A phenylalanine on a strand near the N-terminus of the target, transcription and mRNA export factor ENY2, stood out in a site built largely from helices.

Target sequence: MNQLNFKTQEQIKEEYINSGEAEKIKKEVCERLEETGYNDRIRKVCLEYIQKKGINNVSLTELFEDVGKDKRSAIDQNIQNEITKKIREFVENNISQTY

Starting nanobody: QVQLVESGGGSVQAGGSLRLSCVASGDTSSIIYMGWFRQAPGKEREGVAALDVSKGRTYYADSVKGRFTVSLDNAKNTVYLQMNSLKPEDTALYYCAAAVFFTGPGGSFSVDVYWGQGTQVTVSA

This is the structural model for those sequences.
């Protein structure tokens, strides 16, 4: 007898990784970010924070936190929307199950 | 956050019909699935019907196929369960459920399921 249920969040996340969808989306996003100059922008922001504090006064953890809060480190909204759409479609196609 | 309120439960004789409603409120744009589950006394909760909000695709438990129909009115954020040819075995507390999708930093995501308080359906022989 088949029963209808929703997969758990953990099951969906495992399938996202194991199907290769996570790696595919990561590759596409990285390509889009490089094409739009995001990597160069982040390098500039990092350099500004290092210069401001001095190289001997910056840990990697502090740098990551400070750069992450900078508005210039935000991923372009169009790229974020496309990522969300792709992940949402994956989840929609994989959340339901029968037993 | 999403809130779900069921209505439309009641008592009918076998062969009768009922229509359940579930109104969703709150962050309803993030809902990807809505559905109906039921729990009879002494039994585990079981899925009855579900609907993919974006594509309109419907799913049914074998025990209700051909008798129950799930539908959605997007303008009212309301999912319905039309229950026809009711049997005493359909007697249960019926819950509305919604699966809600969010993304976060680094391409992370979450899927949470929200539940209503339930509406009683009683089918007498």
């Amino acid at each position: 007898m088949n029963q209808l249920n929703f997969k758990t969040q953990e099951q969906i996340k495992e399938e996202y990784i194991n199907s290769g969808e996570a790696e595919k989306i990561k590759k596409e996003v990285c390509e889009r970010l490089e094409e739009t100059g995001y990597n160069d922008r982040i390098r500039k922001v990092c350099l500004e924070y290092i210069q401001k504090k001095g190289i001997n006064n910056v840990s990697l953890t502090e740098l990551f936190e400070d750069v992450g809060k900078d508005k210039r480190s935000a991923i372009d909204q169009n790229i974020q929307n496309e990522i969300t759409k792709k992940i949402r479609e994956f989840v929609e196609n994989n959340i339901s199950q029968t037993y | 956050q999403v809130q779900l309120v069921e209505s439309g439960g009641g008592s009918v004789q076998a062969g009768g019909s009922l229509r359940l409603s579930c109104v969703a409120s709150g962050d309803t744009s993030s809902i990807i699935y809505m559905g109906w589950f039921r729990q009879a006394p002494g039994k585990e909760r079981e899925g009855v019907a579900a609907l993919d909000v974006s594509k309109g695709r419907t799913y049914y438990a074998d025990s209700v196929k051909g008798r129950f129909t799930v539908s959605l009115d997007n303008a009212k954020n309301t999912v319905y369960l039309q229950m026809n040819s009711l049997k005493p075995e359909d007697t249960a507390l019926y819950y509305c459920a919604a699966a809600v999708f969010f993304t976060g930093p680094g391409g992370s995501f979450s899927v949470d399921v929200y539940w209503g308080q339930g509406t009683q359906v009683t089918v007498s022989a």

All structures and binding effects here were model predictions, and experiments might show otherwise. Numbering ran sequentially along each chain, not by an antibody scheme. Mutations were always in the binder, and the contact partners named for them belonged to the target.

The first trial combined G107F, S110N and V113I in CDR3. Gly107 had grazed Tyr16 and Ile87, Ser110 had brushed Gln9, and Val113 had rested on the strand phenylalanine, Phe6. A predicted gain made this the baseline. Phe107 packed against the target's Val29, Gln80 and Ile83, Asn110 met Gln9 and hydrogen-bonded to Lys13, and Ile113 stayed on Phe6. Burying the new ring plausibly helped, although no mutation was isolated.

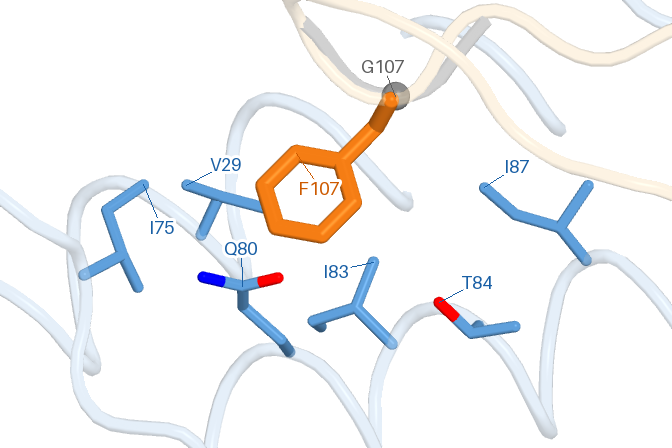
G107F, with the old residue gray, the new orange, and target residues including Val29, Gln80 and Ile83 blue. In every panel, a dashed line is a polar contact in that particular model; the text follows the consensus of the predictions, so the two can differ.

In CDR1, Y33Q replaced a tyrosine that touched Phe6, Glu92 and Ile95 and hydrogen-bonded to the Glu92 backbone. By the model, this variant was more likely to bind, and it was kept. Gln33 retained Phe6 and Ile95 and bonded to Ser96, while CDR2 gained contacts. A slimmer polar side chain may have let the neighbouring loop settle closer.

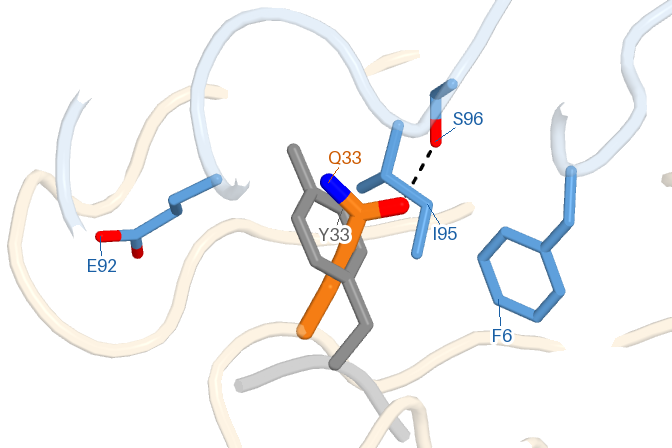
Y33Q beside target Phe6, Glu92, Ile95 and Ser96.

N110S removed the amide that met Gln9 and Lys13. Predicted binding was about the same, and the baseline stood. Ser110 only brushed Gln9, suggesting that the Lys13 hydrogen bond contributed little.

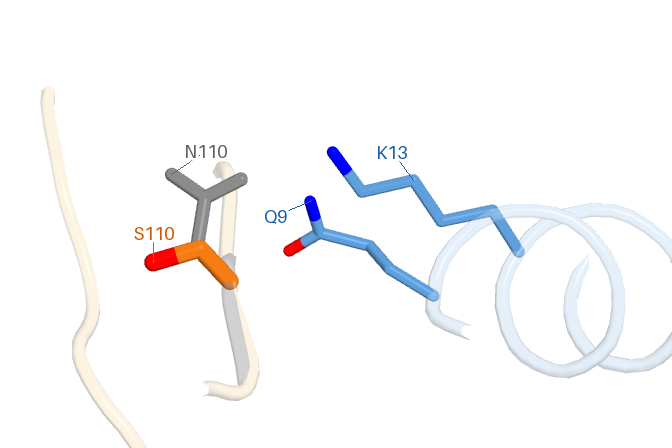
N110S beside target Gln9 and Lys13.

Q33H and T103I changed the glutamine contacting Phe6, Ile95 and Ser96 and a CDR3 threonine that by then scarcely reached Thr84. The pair brought a predicted gain and entered the baseline. His33 kept the glutamine's contacts and bonded to the Glu92 backbone, while Ile103 packed against Thr84. Either the extra bond or the nonpolar packing could have been responsible.

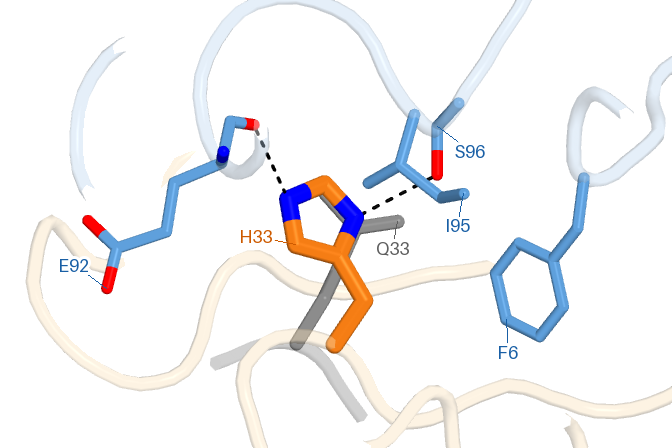
Q33H beside target Phe6, Glu92, Ile95 and Ser96.

I103V shortened the side chain lying on Thr84. The prediction held level, so isoleucine stayed. Valine made the same contact, and the extra carbon appeared dispensable.

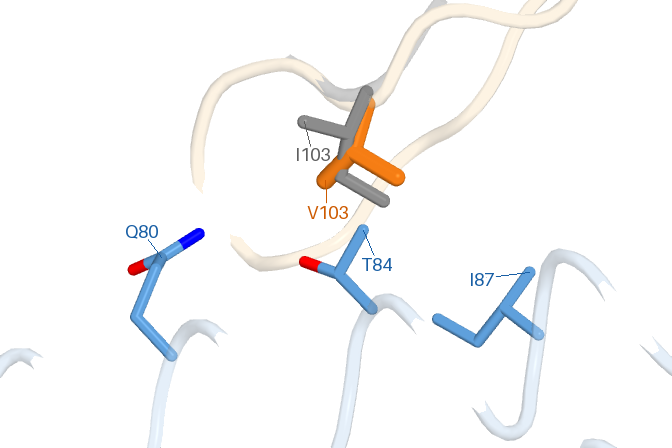
I103V beside target Gln80, Thr84 and Ile87.

S29W, K55S and V111H spanned all three loops. The backbones of Ser29 and Val111 had bonded to Arg88 and Gln9 respectively, and Lys55 to Asn93. A predicted loss followed. Both backbone bonds survived and His111 added contacts with Lys7, Gln9 and Ile95, but Ser55 lost Asn93 and the binder's His33 lost its Glu92 bond. Those losses may have outweighed the additions.

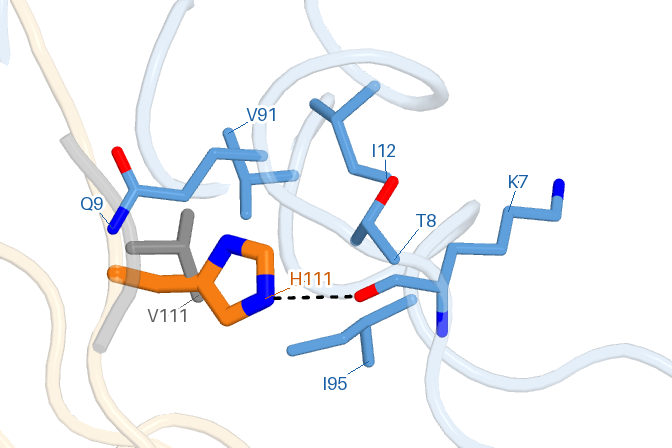
V111H beside target Lys7, Gln9 and Ile95.

I113T put a hydroxyl into a CDR3 side chain resting on Phe6. The model saw no real difference, and the baseline was retained. Thr113 still met the ring, as did the binder's Ala50 and Ala99, perhaps compensating for the smaller residue.

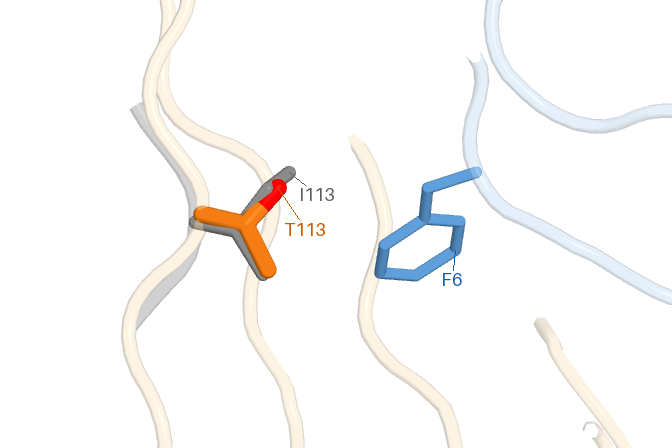
I113T beside target Phe6.

Next came I32V, M34L and D112P. Ile32 had lain against Arg88, Val91 and Glu92, Met34 had grazed Phe6, and Asp112 had lacked a stable partner. The set was neutral in the prediction and was not kept. Val32 exchanged Val91 for Ile95, while Leu34 and Pro112 stayed marginal, consistent with an even trade.

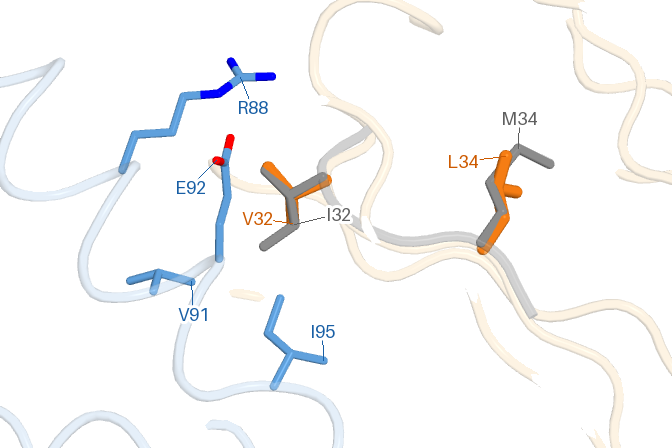
I32V and M34L with target Arg88, Val91, Glu92 and Ile95.

S30Q, Y59W and F101K altered a serine skimming Arg88, a CDR2 tyrosine on Leu4 and Ser96, and a CDR3 ring on Ile87, Arg88 and Val91. The predicted loss was large. Gln30 had no steady partner and Trp59 kept both contacts, but Lys101 held only Arg88, from which CDR1 loosened. Replacing a hydrophobic ring with a positive charge beside arginine was the likeliest cause, though it was not tested alone.

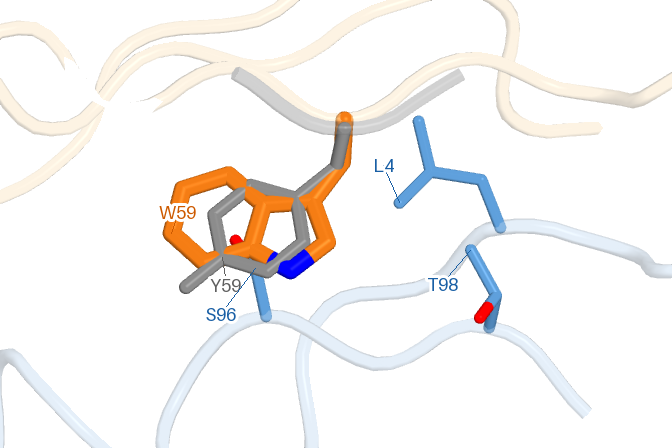
Y59W beside target Leu4, Ser96 and Thr98.

I32M, A97I and I103L changed the isoleucine on Arg88, Val91 and Glu92, an alanine just reaching Phe6 from the base of CDR3, and the isoleucine on Thr84. The model made this design less likely to bind. Met32 lost Arg88, Leu103 kept Thr84, and Ile97 pressed on Phe6. In the binder's framework, Phe37 lost its strand contacts and Gly47 its backbone bond to target Leu4, suggesting that added bulk displaced the strand.

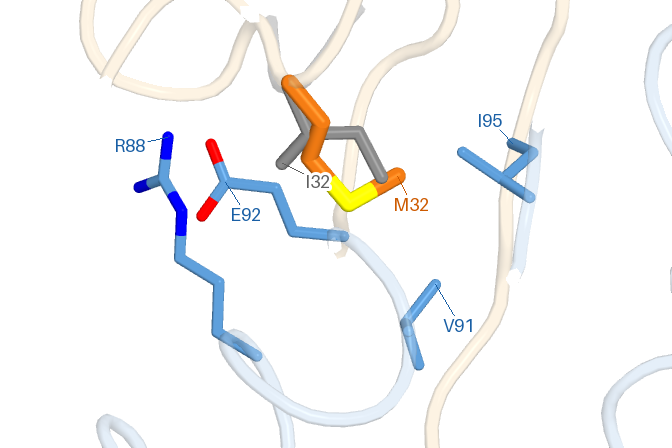
I32M beside target Arg88, Val91 and Glu92.

A97Y alone enlarged the same alanine at the edge of Phe6. It gave a predicted loss. Tyr97 packed against Phe6, but the binder's His33 lost that ring and its Glu92 bond. As with isoleucine, a larger residue seemed to disturb the existing fit.

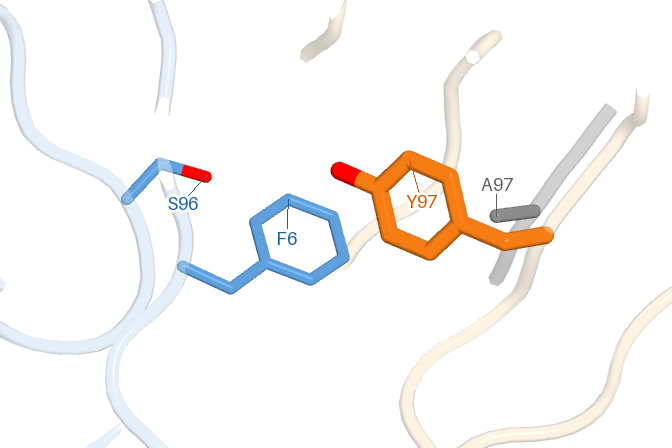
A97Y beside target Phe6 and Ser96.

S29F, H33Y and N110R replaced the serine bonded to Arg88, the histidine linking Phe6 with Glu92, Ile95 and Ser96, and the asparagine bonded to Gln9 and Lys13. Binding became less likely, by the model. Phe29 and Arg110 lost those hydrogen bonds, and Tyr33 kept the histidine's partners except Glu92. This fitted the earlier preference for something smaller than tyrosine, without isolating it.

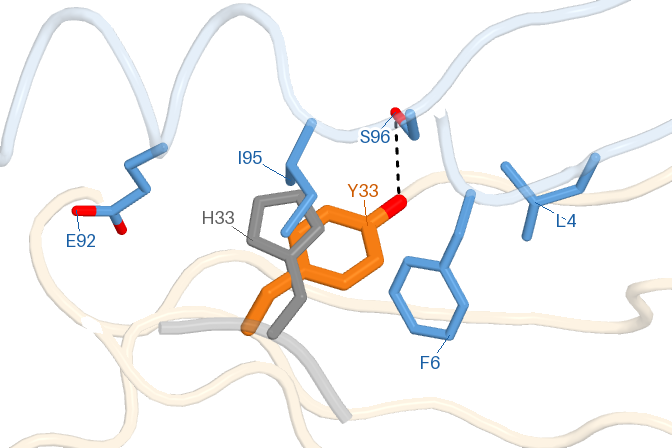
H33Y beside target Phe6, Glu92, Ile95 and Ser96.

I31D and D52Y changed a CDR1 isoleucine whose backbone bonded to Arg88 and a CDR2 aspartate near the like-charged Glu92. The result was a large predicted loss. Asp31 formed a salt bridge with Arg88, and Tyr52 packed against Glu92, Ile95 and Ser96. However, the backbone bonds to Arg88 vanished and the binder's Ile32 left Arg88 and Val91, so the new contacts may have come at the cost of CDR1's seating.

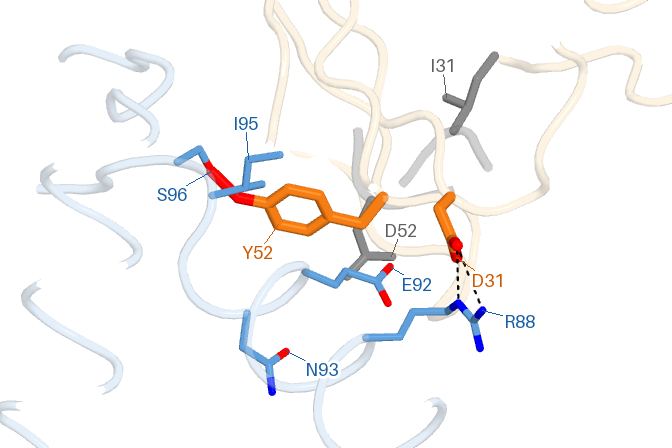
D52Y and I31D with target Arg88, Glu92, Ile95 and Ser96.

S29F was then tried alone, at the serine whose backbone bonded to Arg88. Predicted binding hardly moved, and serine stayed. Phe29 preserved the bond, which apparently needed no particular side chain.

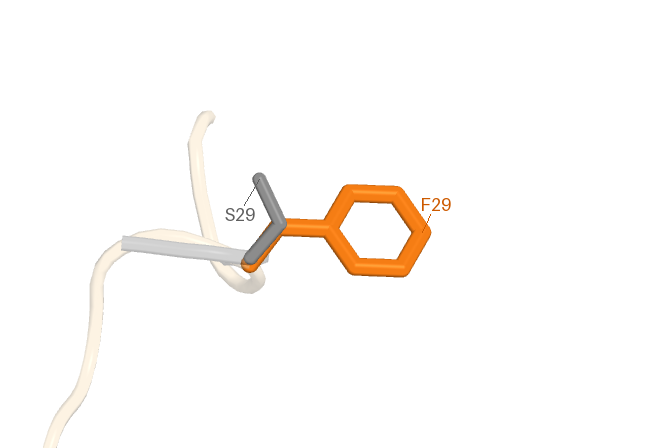
S29F, with no target residue near enough to be drawn.

S30E, I32Y and I113M replaced the serine skimming Arg88, the isoleucine on Arg88, Val91 and Glu92, and the isoleucine on Phe6. By the model, this variant was far less likely to bind. Glu30 formed a salt bridge with Arg88, Tyr32 shifted from Arg88 to Ile95, and Met113 kept Phe6. Both CDR1 backbone bonds to Arg88 were again lost, and charge pairing seemed a poor substitute.

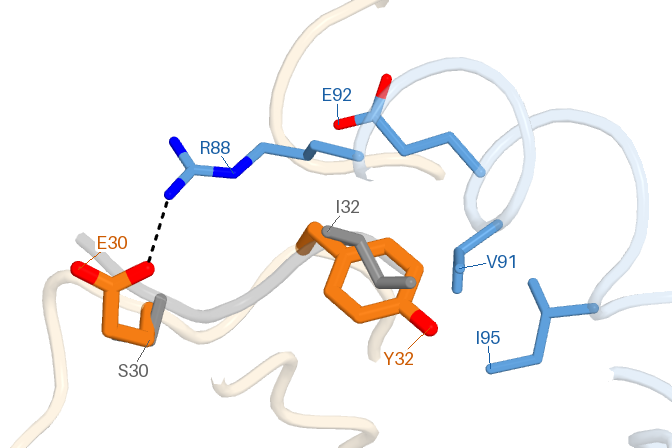
I32Y and S30E with target Arg88, Val91, Glu92 and Ile95.

D52Q, S108D and N110S changed the aspartate near Glu92, a CDR3 serine without steady partners, and the asparagine on Gln9 and Lys13. There was no clear predicted change, and the baseline remained. Gln52 met Glu92 and bonded to Asn93, Asp108 stayed free, and Ser110 lost its hydrogen bonds. Relieving the like-charge pairing apparently offered little in this combination.

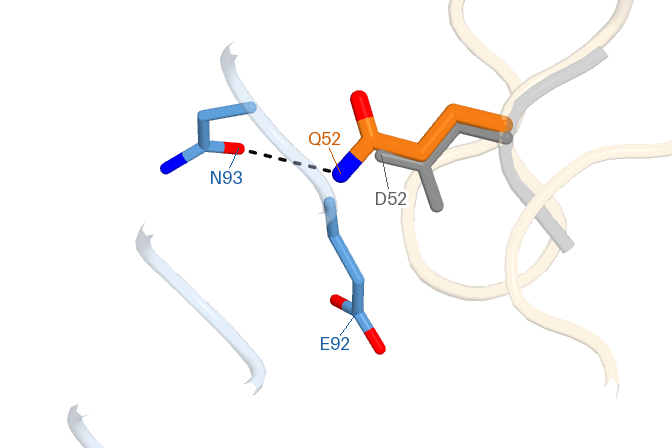
D52Q beside target Glu92 and Asn93.

K55E, Y59W and F109L altered the lysine bonded to Asn93, the tyrosine on Leu4 and Ser96, and a CDR3 ring nestled among Ile12, Lys13, Tyr16, Ile87 and Val91. A large predicted loss resulted. The binder could not be placed reliably, so contacts offered no explanation. Extra negative charge near target Glu92 and poorer filling between the helices were both possible causes.

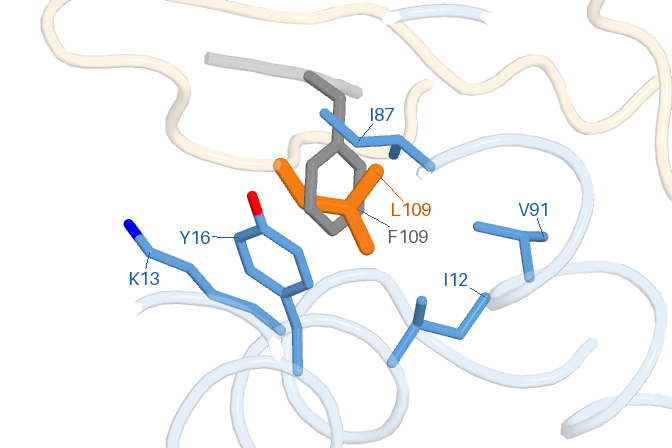
F109L with target Ile12, Lys13, Tyr16, Ile87 and Val91.

H33G, F109L and N110L removed the histidine on Phe6, Glu92, Ile95 and Ser96, the same ring between the helices, and the amide bonded to Gln9 and Lys13. The outcome was a predicted loss. Gly33 and Leu110 made only glancing contact, and Leu109 no longer reached Val91. Reduced packing and lost hydrogen bonds probably contributed, but their shares could not be separated.

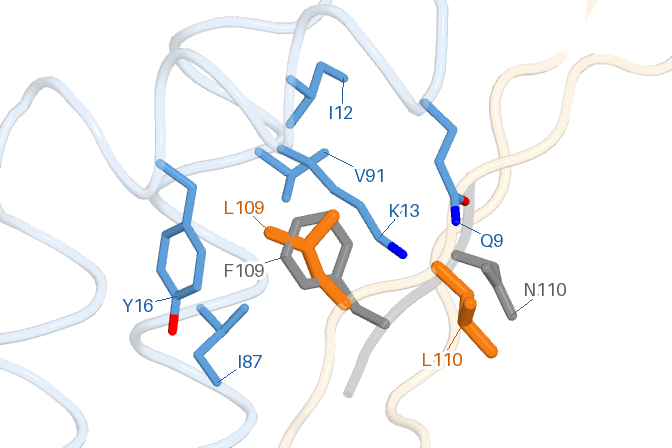
F109L and N110L with target Gln9, Lys13, Tyr16 and Val91.

The best design was therefore the baseline set in the fourth trial, carrying Y33H, T103I, G107F, S110N and V113I. By the model, it was far more likely to bind than the starting nanobody.

Final sequence: QVQLVESGGGSVQAGGSLRLSCVASGDTSSIIHMGWFRQAPGKEREGVAALDVSKGRTYYADSVKGRFTVSLDNAKNTVYLQMNSLKPEDTALYYCAAAVFFIGPGFSFNVDIYWGQGTQVTVSA

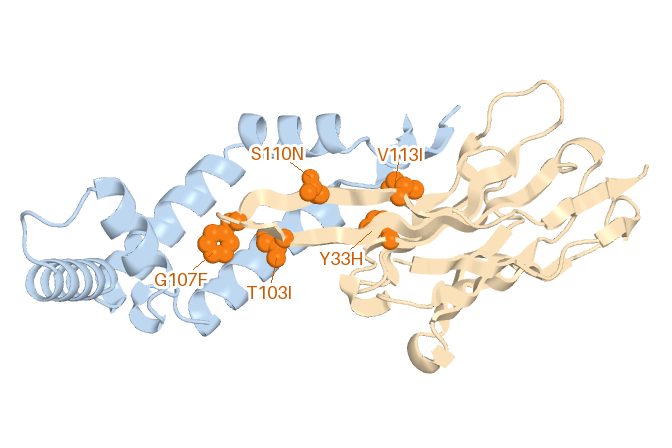
The final complex, with the target pale blue, the binder pale orange and the changed side chains as orange spheres.

Overall, the predictions favored a binder that laid large hydrophobic side chains, Phe101, Phe107 and Phe109, against the target's helices, although each was varied only alongside other mutations. They favored a medium-sized polar residue, histidine or glutamine, at binder position 33, able to touch target Phe6 while bonding to Ser96. CDR1 fared best with isoleucine or valine at 32 and its backbone bonded to target Arg88, while a small Ala97 appeared to leave room for the target's strand against the framework. Lys55 seemed worth retaining, whereas binder positions 29, 103, 110 and 113 tolerated the single substitutions tried. The predictions disfavored bulk at 97, tyrosine at 33, and combinations that removed a CDR3 ring or traded CDR1's backbone bonds for a salt bridge.